How does a binder grip a site where a glycine-rich loop offers mostly bare backbone, and the neighbouring helices mix charged side chains with nonpolar ones? That is the problem this GNAT family acetyltransferase, from the Terrabacteria group, poses for a nanobody. All structures and binding effects here are model predictions, so experiments might show something different.

The target sequence: MLIREIEERDNQQVEHLIRTCLIEFGANKPGTAWTDPHLGDFYHLYQNAGSKYWVVEQDSTVVAGCGIGPIDGYPLICELQKMYAFQETRGTGISSELLHVVLNYAKDHYEQCYLETLSNMTAANKFYAKNGFIVLDKPLNGSEHYACDTWYLKTL

The starting nanobody: EVQLVESGGGLVQPGGSLRLSCAASGFTSFPYFIIGWVRRAPGKGEELVAWINPYLGITDYADSVKGRFTISADISKNTAYLQMNSLRVEDTAVYYCAKEDDMFFDEFDHWGQGTLVTVSS

In silico complex, binder last:
């Protein structure tokens, strides 16, 4: 498996990855990434300053992805965004390795990394906690992810 | 294929010490796995005793062993260790090494065969 920055050719495969994962979680509905108008154009979405997206490629197939972006009003805090992986990546360690690549990049540009998730995503919550993320009592001010009810912060 | 092999179990007197080893093979991403030690005593359920994130060095312990057991990892040897000090009779169990590496499933997905620890006079 190869971890690399997203390229324009990846756009359709990244959308397929995300939609497949959302269906698996029962999250193919409004209030999630399912209705995001830019889901098929992550390459361009992540060209802005302070943003970057990585993919995991196996046999010419995108099998996982994760990115970061800035948070308005918090210049030293990035948001971990759009972390998805196919079930075939299970048992490989690639989700942890991908997260580490992203956070190492983030460390050069930010002091902290923030994320929002759902309390019922038990595996994801345990995964973030075991990777040094600390649960918060409240979201950061100005959060627009109104469907999320759980918030984490990690010092980089 | 991923394999986890435990060693270091045996018979020890109360107050004694043992060091368990978990040698991992069949993959190249050992630092990115969460490695845990789970024990099962006769007639009891499973207890997660300790876990380690080998890359970050983050650890945690069950209250029953905190201050007595230390989990560690040697990334160069793809091996995790459980140093068990001040052993008690209630620590008698089969100890299993297990790994977790999937953010979408909250279970250990590979288990070793177990190593028996008996604490008895």
């Amino acid at each position: 498996m190869l971890i690399r920055e997203i390229e324009e050719r990846d756009n359709q495969q990244v959308e397929h990855l995300i939609r497949t994962c959302l269906i698996e979680f029962g999250a193919n509905k409004p209030g999630t990434a399912w209705t995001d108008p830019h889901l098929g154009d992550f390459y361009h979405l992540y060209q802005n300053a302070g943003s970057k997206y990585w993919v995991v490629e196996q046999d010419s197939t995108v099998v996982a992805g994760c990115g970061i972006g800035p948070i308005d009003g918090y210049p030293l805090i990035c948001e971990l965004q759009k972390m998805y992986a196919f079930q075939e990546t299970r048992g490989t360690g690639i989700s942890s390795e991908l997260l580490h690549v992203v956070l190492n990049y983030a460390k050069d540009h930010y002091e902290q990394c923030y994320l929002e998730t759902l309390s019922n995503m038990t595996a994801a919550n345990k995964f973030y906690a075991k990777n040094g993320f600390i649960v918060l009592d409240k979201p950061l001010n100005g959060s627009e992810h109104y469907a999320c009810d759980t918030w984490y912060l990690k010092t980089l | 294929e991923v394999q986890l092999v435990e060693s270091g179990g045996g018979l020890v007197q109360p107050g004694g010490s043992l060091r368990l080893s978990c040698a991992a093979s069949g993959f190249t991403s050992f630092p990115y796995f969460i490695i845990g030690w789970v024990r099962r005593a006769p007639g009891k359920g499973e207890e997660l005793v300790a876990w380690i994130n080998p890359y970050l060095g983050i650890t945690d312990y069950a209250d029953s062993v905190k201050g007595r057991f230390t989990i560690s990892a040697d990334i160069s040897k793809n091996t995790a260790y459980l140093q068990m000090n001040s052993l008690r009779v209630e620590d008698t169990a089969v100890y299993y090494c297990a790994k977790e590496d999937d953010m979408f499933f909250d279970e250990f997905d590979h288990w070793g065969q177990g190593t028996l620890v008996t604490v008895s006079s």

Residues are numbered sequentially along each chain, not by an antibody scheme. Every substitution is made in the template, meaning the best nanobody so far.

Problem: Met103 in CDR3 lies against target Met83, Phe127 and Tyr128, and shares a backbone hydrogen bond with Ala124. What does p.Met103Gly do?

Solution: The variant is predicted to bind more weakly. No reliable pose emerges, but glycine probably gives up nonpolar contact and loosens the loop.

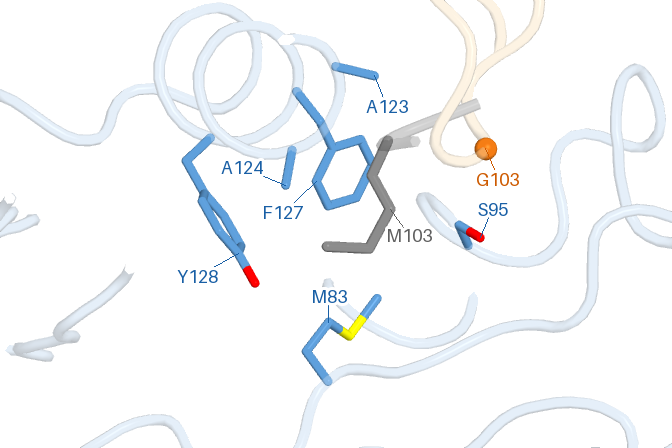
The p.Met103Gly site, with the old side chain gray, the new residue orange, and target residues including Met83, Phe127 and Tyr128 blue. Throughout, dashed lines are the polar contacts of just the one model drawn; the text counts only contacts that most of the models share.

Problem: Trp51 in CDR2 rests on target Lys130. How does p.Trp51Tyr fare?

Solution: It is a poorer predicted binder. The modelled complex is too uncertain to show why.

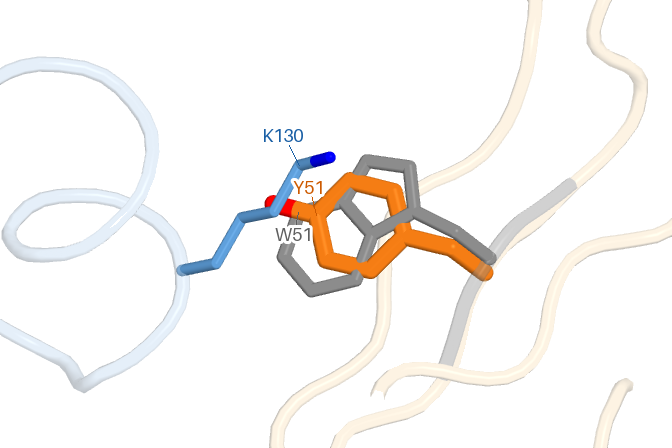
The p.Trp51Tyr substitution beside target Lys130.

Problem: Leu56 in CDR2 touches target Asn131. What follows from p.Leu56Glu?

Solution: This is expected to enhance affinity, and the variant becomes the template. Glu56 keeps that contact, hydrogen-bonds to target His100 and forms a salt bridge with target Lys154. A carboxylate seems to suit polar neighbours that leucine cannot pair with.

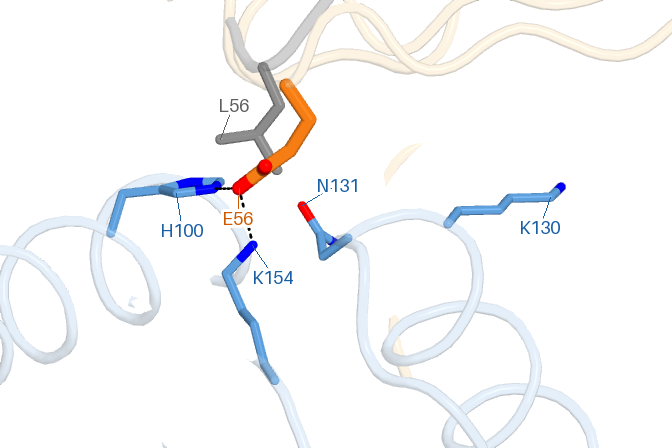
The p.Leu56Glu substitution with target His100, Asn131 and Lys154.

Problem: Asn53 in CDR2 hydrogen-bonds to target Asn131 and the backbone of Lys130. What about p.Asn53His?

Solution: Predicted binding is far worse. The pose is unresolved, though a bulkier ring plausibly cannot reproduce the small amide's bonding geometry.

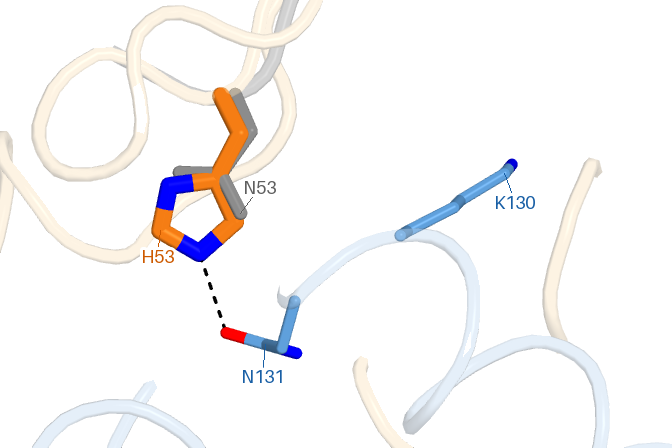
The p.Asn53His substitution near target Lys130 and Asn131.

Problem: In CDR3, Asp102 forms a salt bridge with target Arg90, while Phe104 meets target Phe25, Tyr84 and Ala85. What comes of p.Asp102Glu + p.Phe104Asn?

Solution: The pair is expected to reduce affinity. Glu102 bonds to the backbone of target Gly93 instead, and Asn104 only grazes target Arg90. Losing the salt bridge, the aromatic packing or both could be responsible.

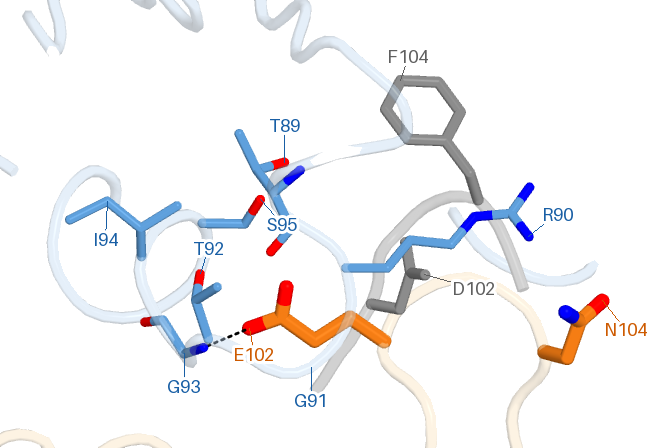
The p.Asp102Glu + p.Phe104Asn pair along target Thr89 to Ser95.

Problem: Asp101 in CDR3 sits against target Gly93 and hydrogen-bonds to its backbone. How does p.Asp101Leu compare?

Solution: The variant is predicted to bind more tightly and is carried forward. Leu101 settles on target Gly91 and the pose shifts. Binder Asp102 trades its salt bridge for a bond to the Gly91 backbone, binder Phe33 also reaches that glycine, and the backbone of binder Met103 bonds to target Lys130. The gain may owe as much to this rearrangement as to leucine itself.

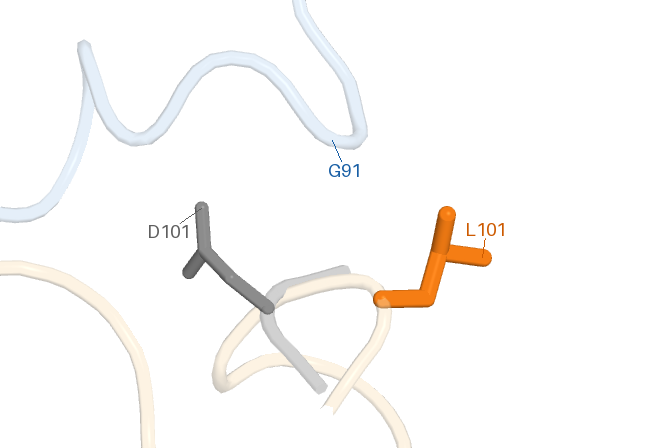
The p.Asp101Leu substitution at target Gly91, with the old binder laid onto the new pose.

Problem: In the shifted pose, binder Trp51 still leans on target Lys130. What does p.Trp51Tyr do here?

Solution: It is expected to give a much weaker binder. Without a trustworthy pose, poorer coverage of the lysine by the smaller ring is only a guess.

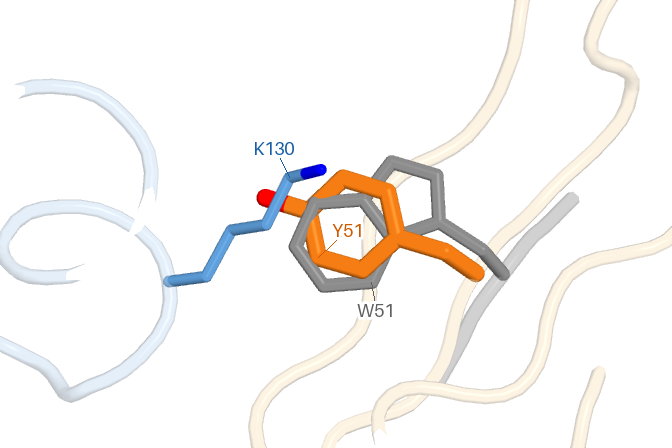
The p.Trp51Tyr substitution next to target Lys130.

Problem: Binder Phe104 now nestles among target Ser95, Ala123, Ala124 and Phe127. What is the effect of p.Phe104Thr?

Solution: The variant is predicted to bind worse. Thr104 reaches only target Ala123 and Phe127, suggesting that a short side chain fills this largely nonpolar patch less well than a ring.

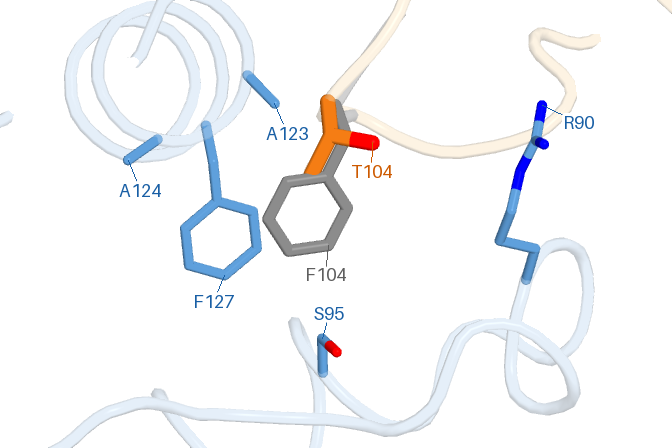
The p.Phe104Thr substitution among target Ser95, Ala123, Ala124 and Phe127.

Problem: Tyr32 in CDR1 spans target Gly93, Ser96, Glu97 and His100, and binder Met103 contacts target Ser96, Phe127 and Lys130. How does p.Tyr32Asn + p.Met103Ala fare?

Solution: It is a far poorer predicted binder. Asn32 hydrogen-bonds to target Ser96 and His100, while Ala103 touches only target Phe127. The new polar bonds apparently cannot repay the lost packing, though the two effects are not separated.

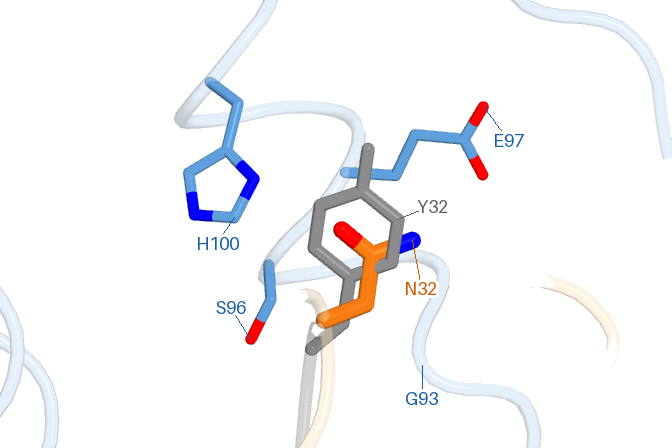
The p.Tyr32Asn substitution with target Gly93, Ser96, Glu97 and His100.

Problem: Besides those contacts, binder Met103 has its backbone bond to target Lys130. What does p.Met103Gly alone do to this template?

Solution: Expected affinity falls sharply. Gly103 merely brushes target Lys126 and Phe127, and both it and binder Phe105 lack their former backbone bonds to target Lys130. Methionine probably anchors this stretch of CDR3.

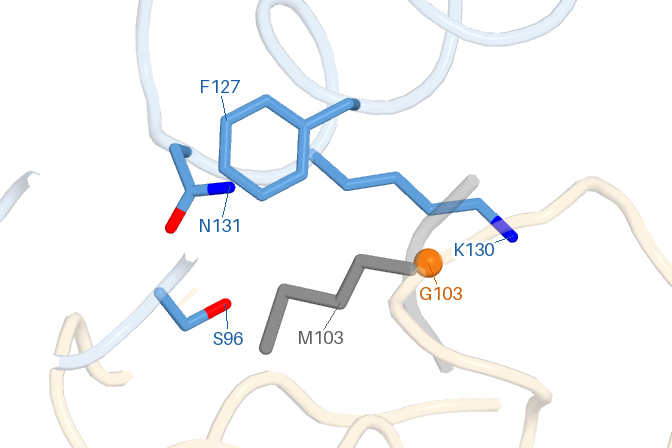
The p.Met103Gly substitution near target Ser96, Phe127 and Lys130.

Problem: Binder Glu56 engages target His100, Asn131 and Lys154. What happens with p.Glu56Leu?

Solution: The reversal is predicted to bind more weakly. Leucine touches target His100 and Asn131 but makes neither the hydrogen bond nor the salt bridge, which supports a role for the carboxylate in this pose too.

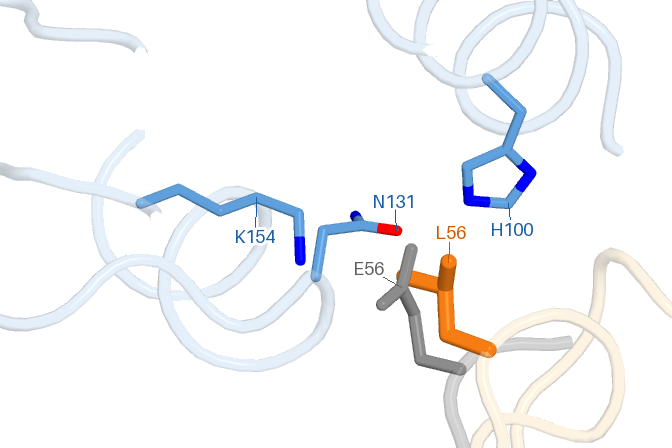
The p.Glu56Leu substitution with target His100, Asn131 and Lys154.

Problem: Phe33 in CDR1 covers the target loop at Gly91, Thr92 and Gly93. What about p.Phe33Thr?

Solution: This variant is expected to be a much weaker binder. Thr33 makes no lasting contact with the target. Glycines leave their backbone exposed, and a broad ring likely covers it in a way threonine cannot.

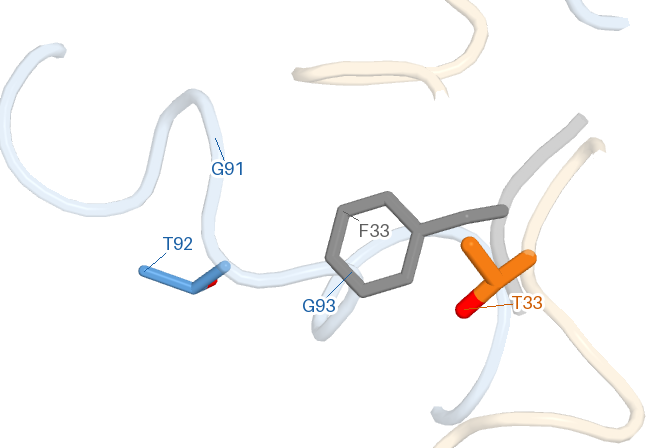
The p.Phe33Thr substitution by target Gly91, Thr92 and Gly93.

Problem: Binder Trp51 lies against the positively charged target Lys130. What does p.Trp51Glu bring?

Solution: It is expected to reduce affinity greatly. Glu51 hardly reaches the lysine and forms no salt bridge, while binder Leu101 and Asp102 let go of target Gly91. An opposite charge seems to offer little when it is not placed to pair.

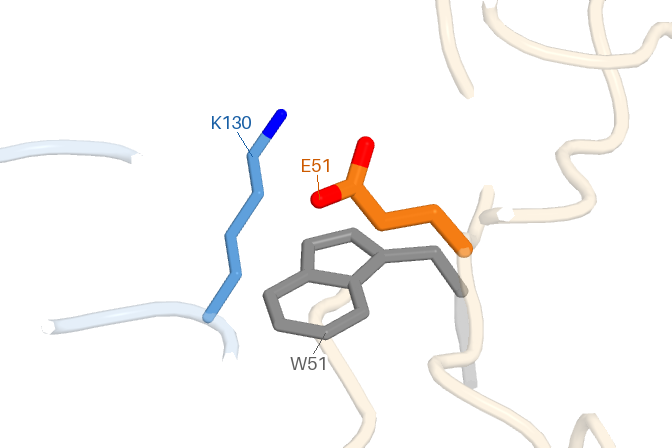
The p.Trp51Glu substitution beside target Lys130.

Problem: Binder Met103 fits between target Ser96, Phe127 and Lys130. How does p.Met103Trp compare?

Solution: The variant is predicted to bind far worse. Trp103 contacts target Met83, Ser95, Phe127 and Tyr128, but binder Phe104 loses its hold on Ser95 and Phe127. The rigid indole probably crowds its neighbour out.

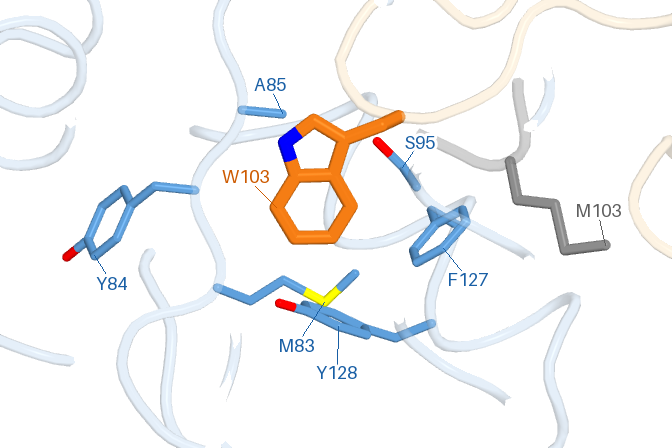
The p.Met103Trp substitution among target Met83, Ser95, Phe127 and Tyr128, with the old binder laid onto the new pose.

Problem: Binder Phe104 touches target Ser95, Ala123, Ala124 and Phe127. What follows from p.Phe104Tyr?

Solution: Predicted binding is about the same, and the template keeps phenylalanine. Tyr104 retains most of the packing and adds a hydrogen bond to target Ser95, which may only offset the cost of taking a hydroxyl out of water.

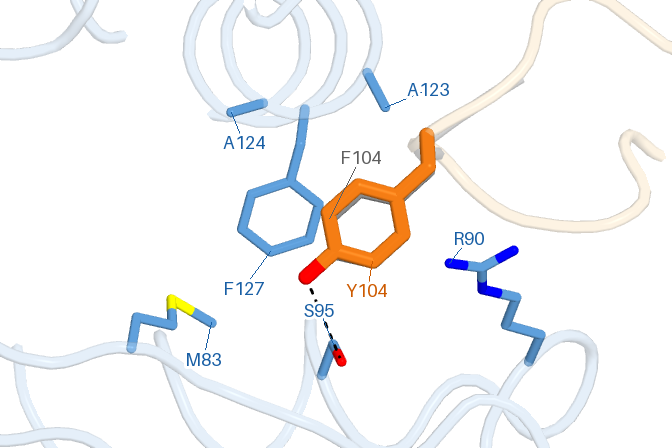
The p.Phe104Tyr substitution with target Ser95, Ala123, Ala124 and Phe127.

Problem: Ser29 in CDR1 grazes target Thr92, and binder Trp51 rests on target Lys130. What comes of p.Ser29Arg + p.Trp51Tyr?

Solution: This is a better predicted binder, and both substitutions enter the template. Arg29 bonds to the backbone of target Thr92, lies along Gly93 and Ile94, and forms a salt bridge with Glu97. Tyr51 has no persistent target contact. Since p.Trp51Tyr alone fares much worse on the same template, the long, charged arginine probably drives the gain.

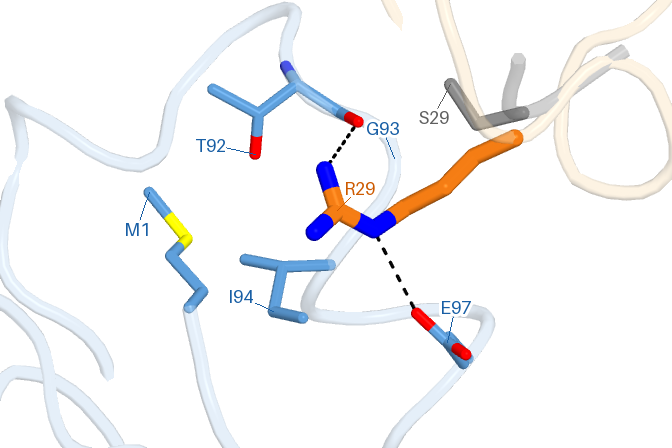
The p.Ser29Arg substitution with target Thr92, Gly93, Ile94 and Glu97.

Problem: Binder Phe33 still spans target Gly91 to Gly93. What is the effect of p.Phe33His?

Solution: A much weaker binder is expected. His33 keeps target Thr92 and Gly93 but misses Gly91, and binder Asp102 loses its bond to that glycine. A smaller, more polar ring appears inadequate here.

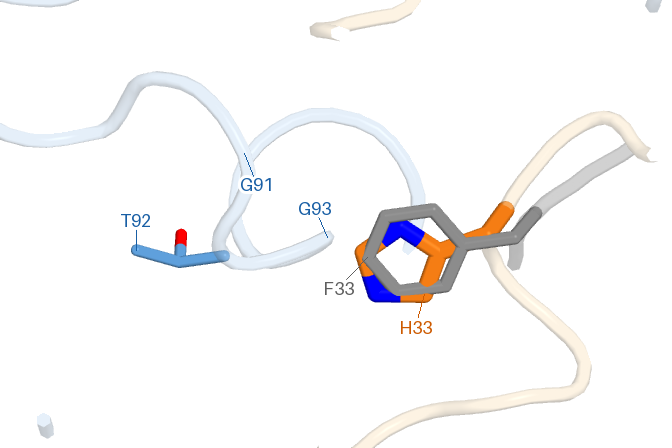
The p.Phe33His substitution by target Gly91, Thr92 and Gly93.

Problem: Binder Tyr32 lies on target Ser96, Glu97 and His100, and binder Phe104 on target Ser95, Ala123 and Phe127. How does p.Tyr32Asn + p.Phe104Ser fare?

Solution: It is predicted to bind far more weakly, and no dependable pose results. Removing rings from both CDR1 and CDR3 likely costs too much packing, but the share of each is unknown.

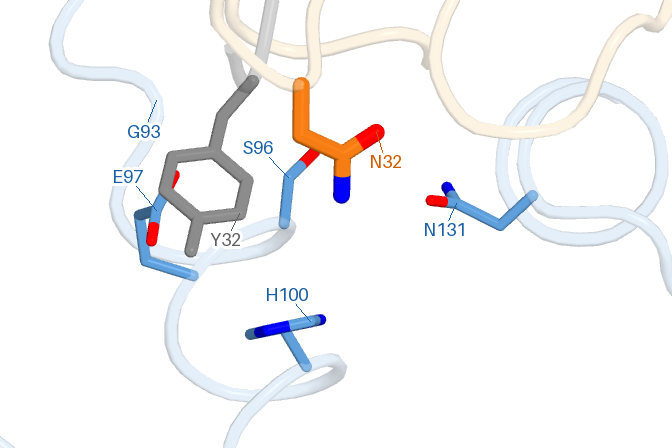
The p.Tyr32Asn substitution near target Ser96, Glu97 and His100.

The best design overall carries p.Ser29Arg + p.Trp51Tyr + p.Leu56Glu + p.Asp101Leu. It is predicted to bind far better than the start, and its interface is modelled with confidence.

Its sequence: EVQLVESGGGLVQPGGSLRLSCAASGFTRFPYFIIGWVRRAPGKGEELVAYINPYEGITDYADSVKGRFTISADISKNTAYLQMNSLRVEDTAVYYCAKELDMFFDEFDHWGQGTLVTVSS

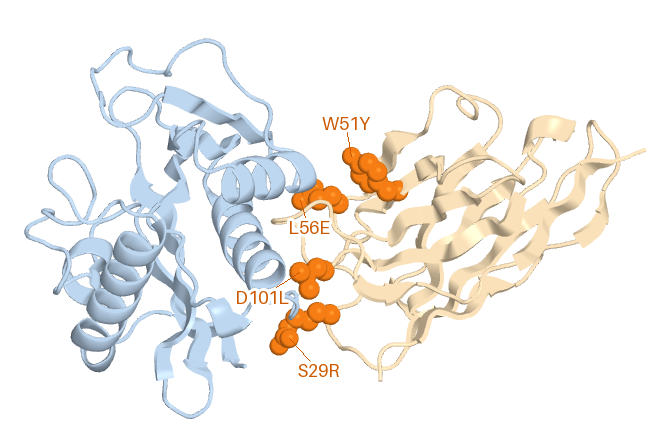
The whole final complex, with the target pale blue, the binder pale orange and the side chains that differ from the start as orange spheres.

What, then, does this target want? Along its glycine-rich loop, the predictions favor nonpolar cover from binder Phe33 and Leu101, with Arg29 extending to target Glu97. Against target Phe127, they favor flexible methionine at binder position 103 and phenylalanine or tyrosine at 104. Binder Tyr32 also appears worth keeping, although it is only ever replaced alongside another residue. At the polar patch around target Asn131 and Lys154, they favor a small amide at binder position 53 and a carboxylate at 56.

The predictions argue against threonine or histidine at binder position 33, histidine at 53, glycine or tryptophan at 103, and small polar residues at 104. At 51, glutamate is disfavored, and tyrosine is tolerated only in the variant that also brings Arg29. Added charge seems to help where it reaches a partner, and added bulk only where its neighbours have room.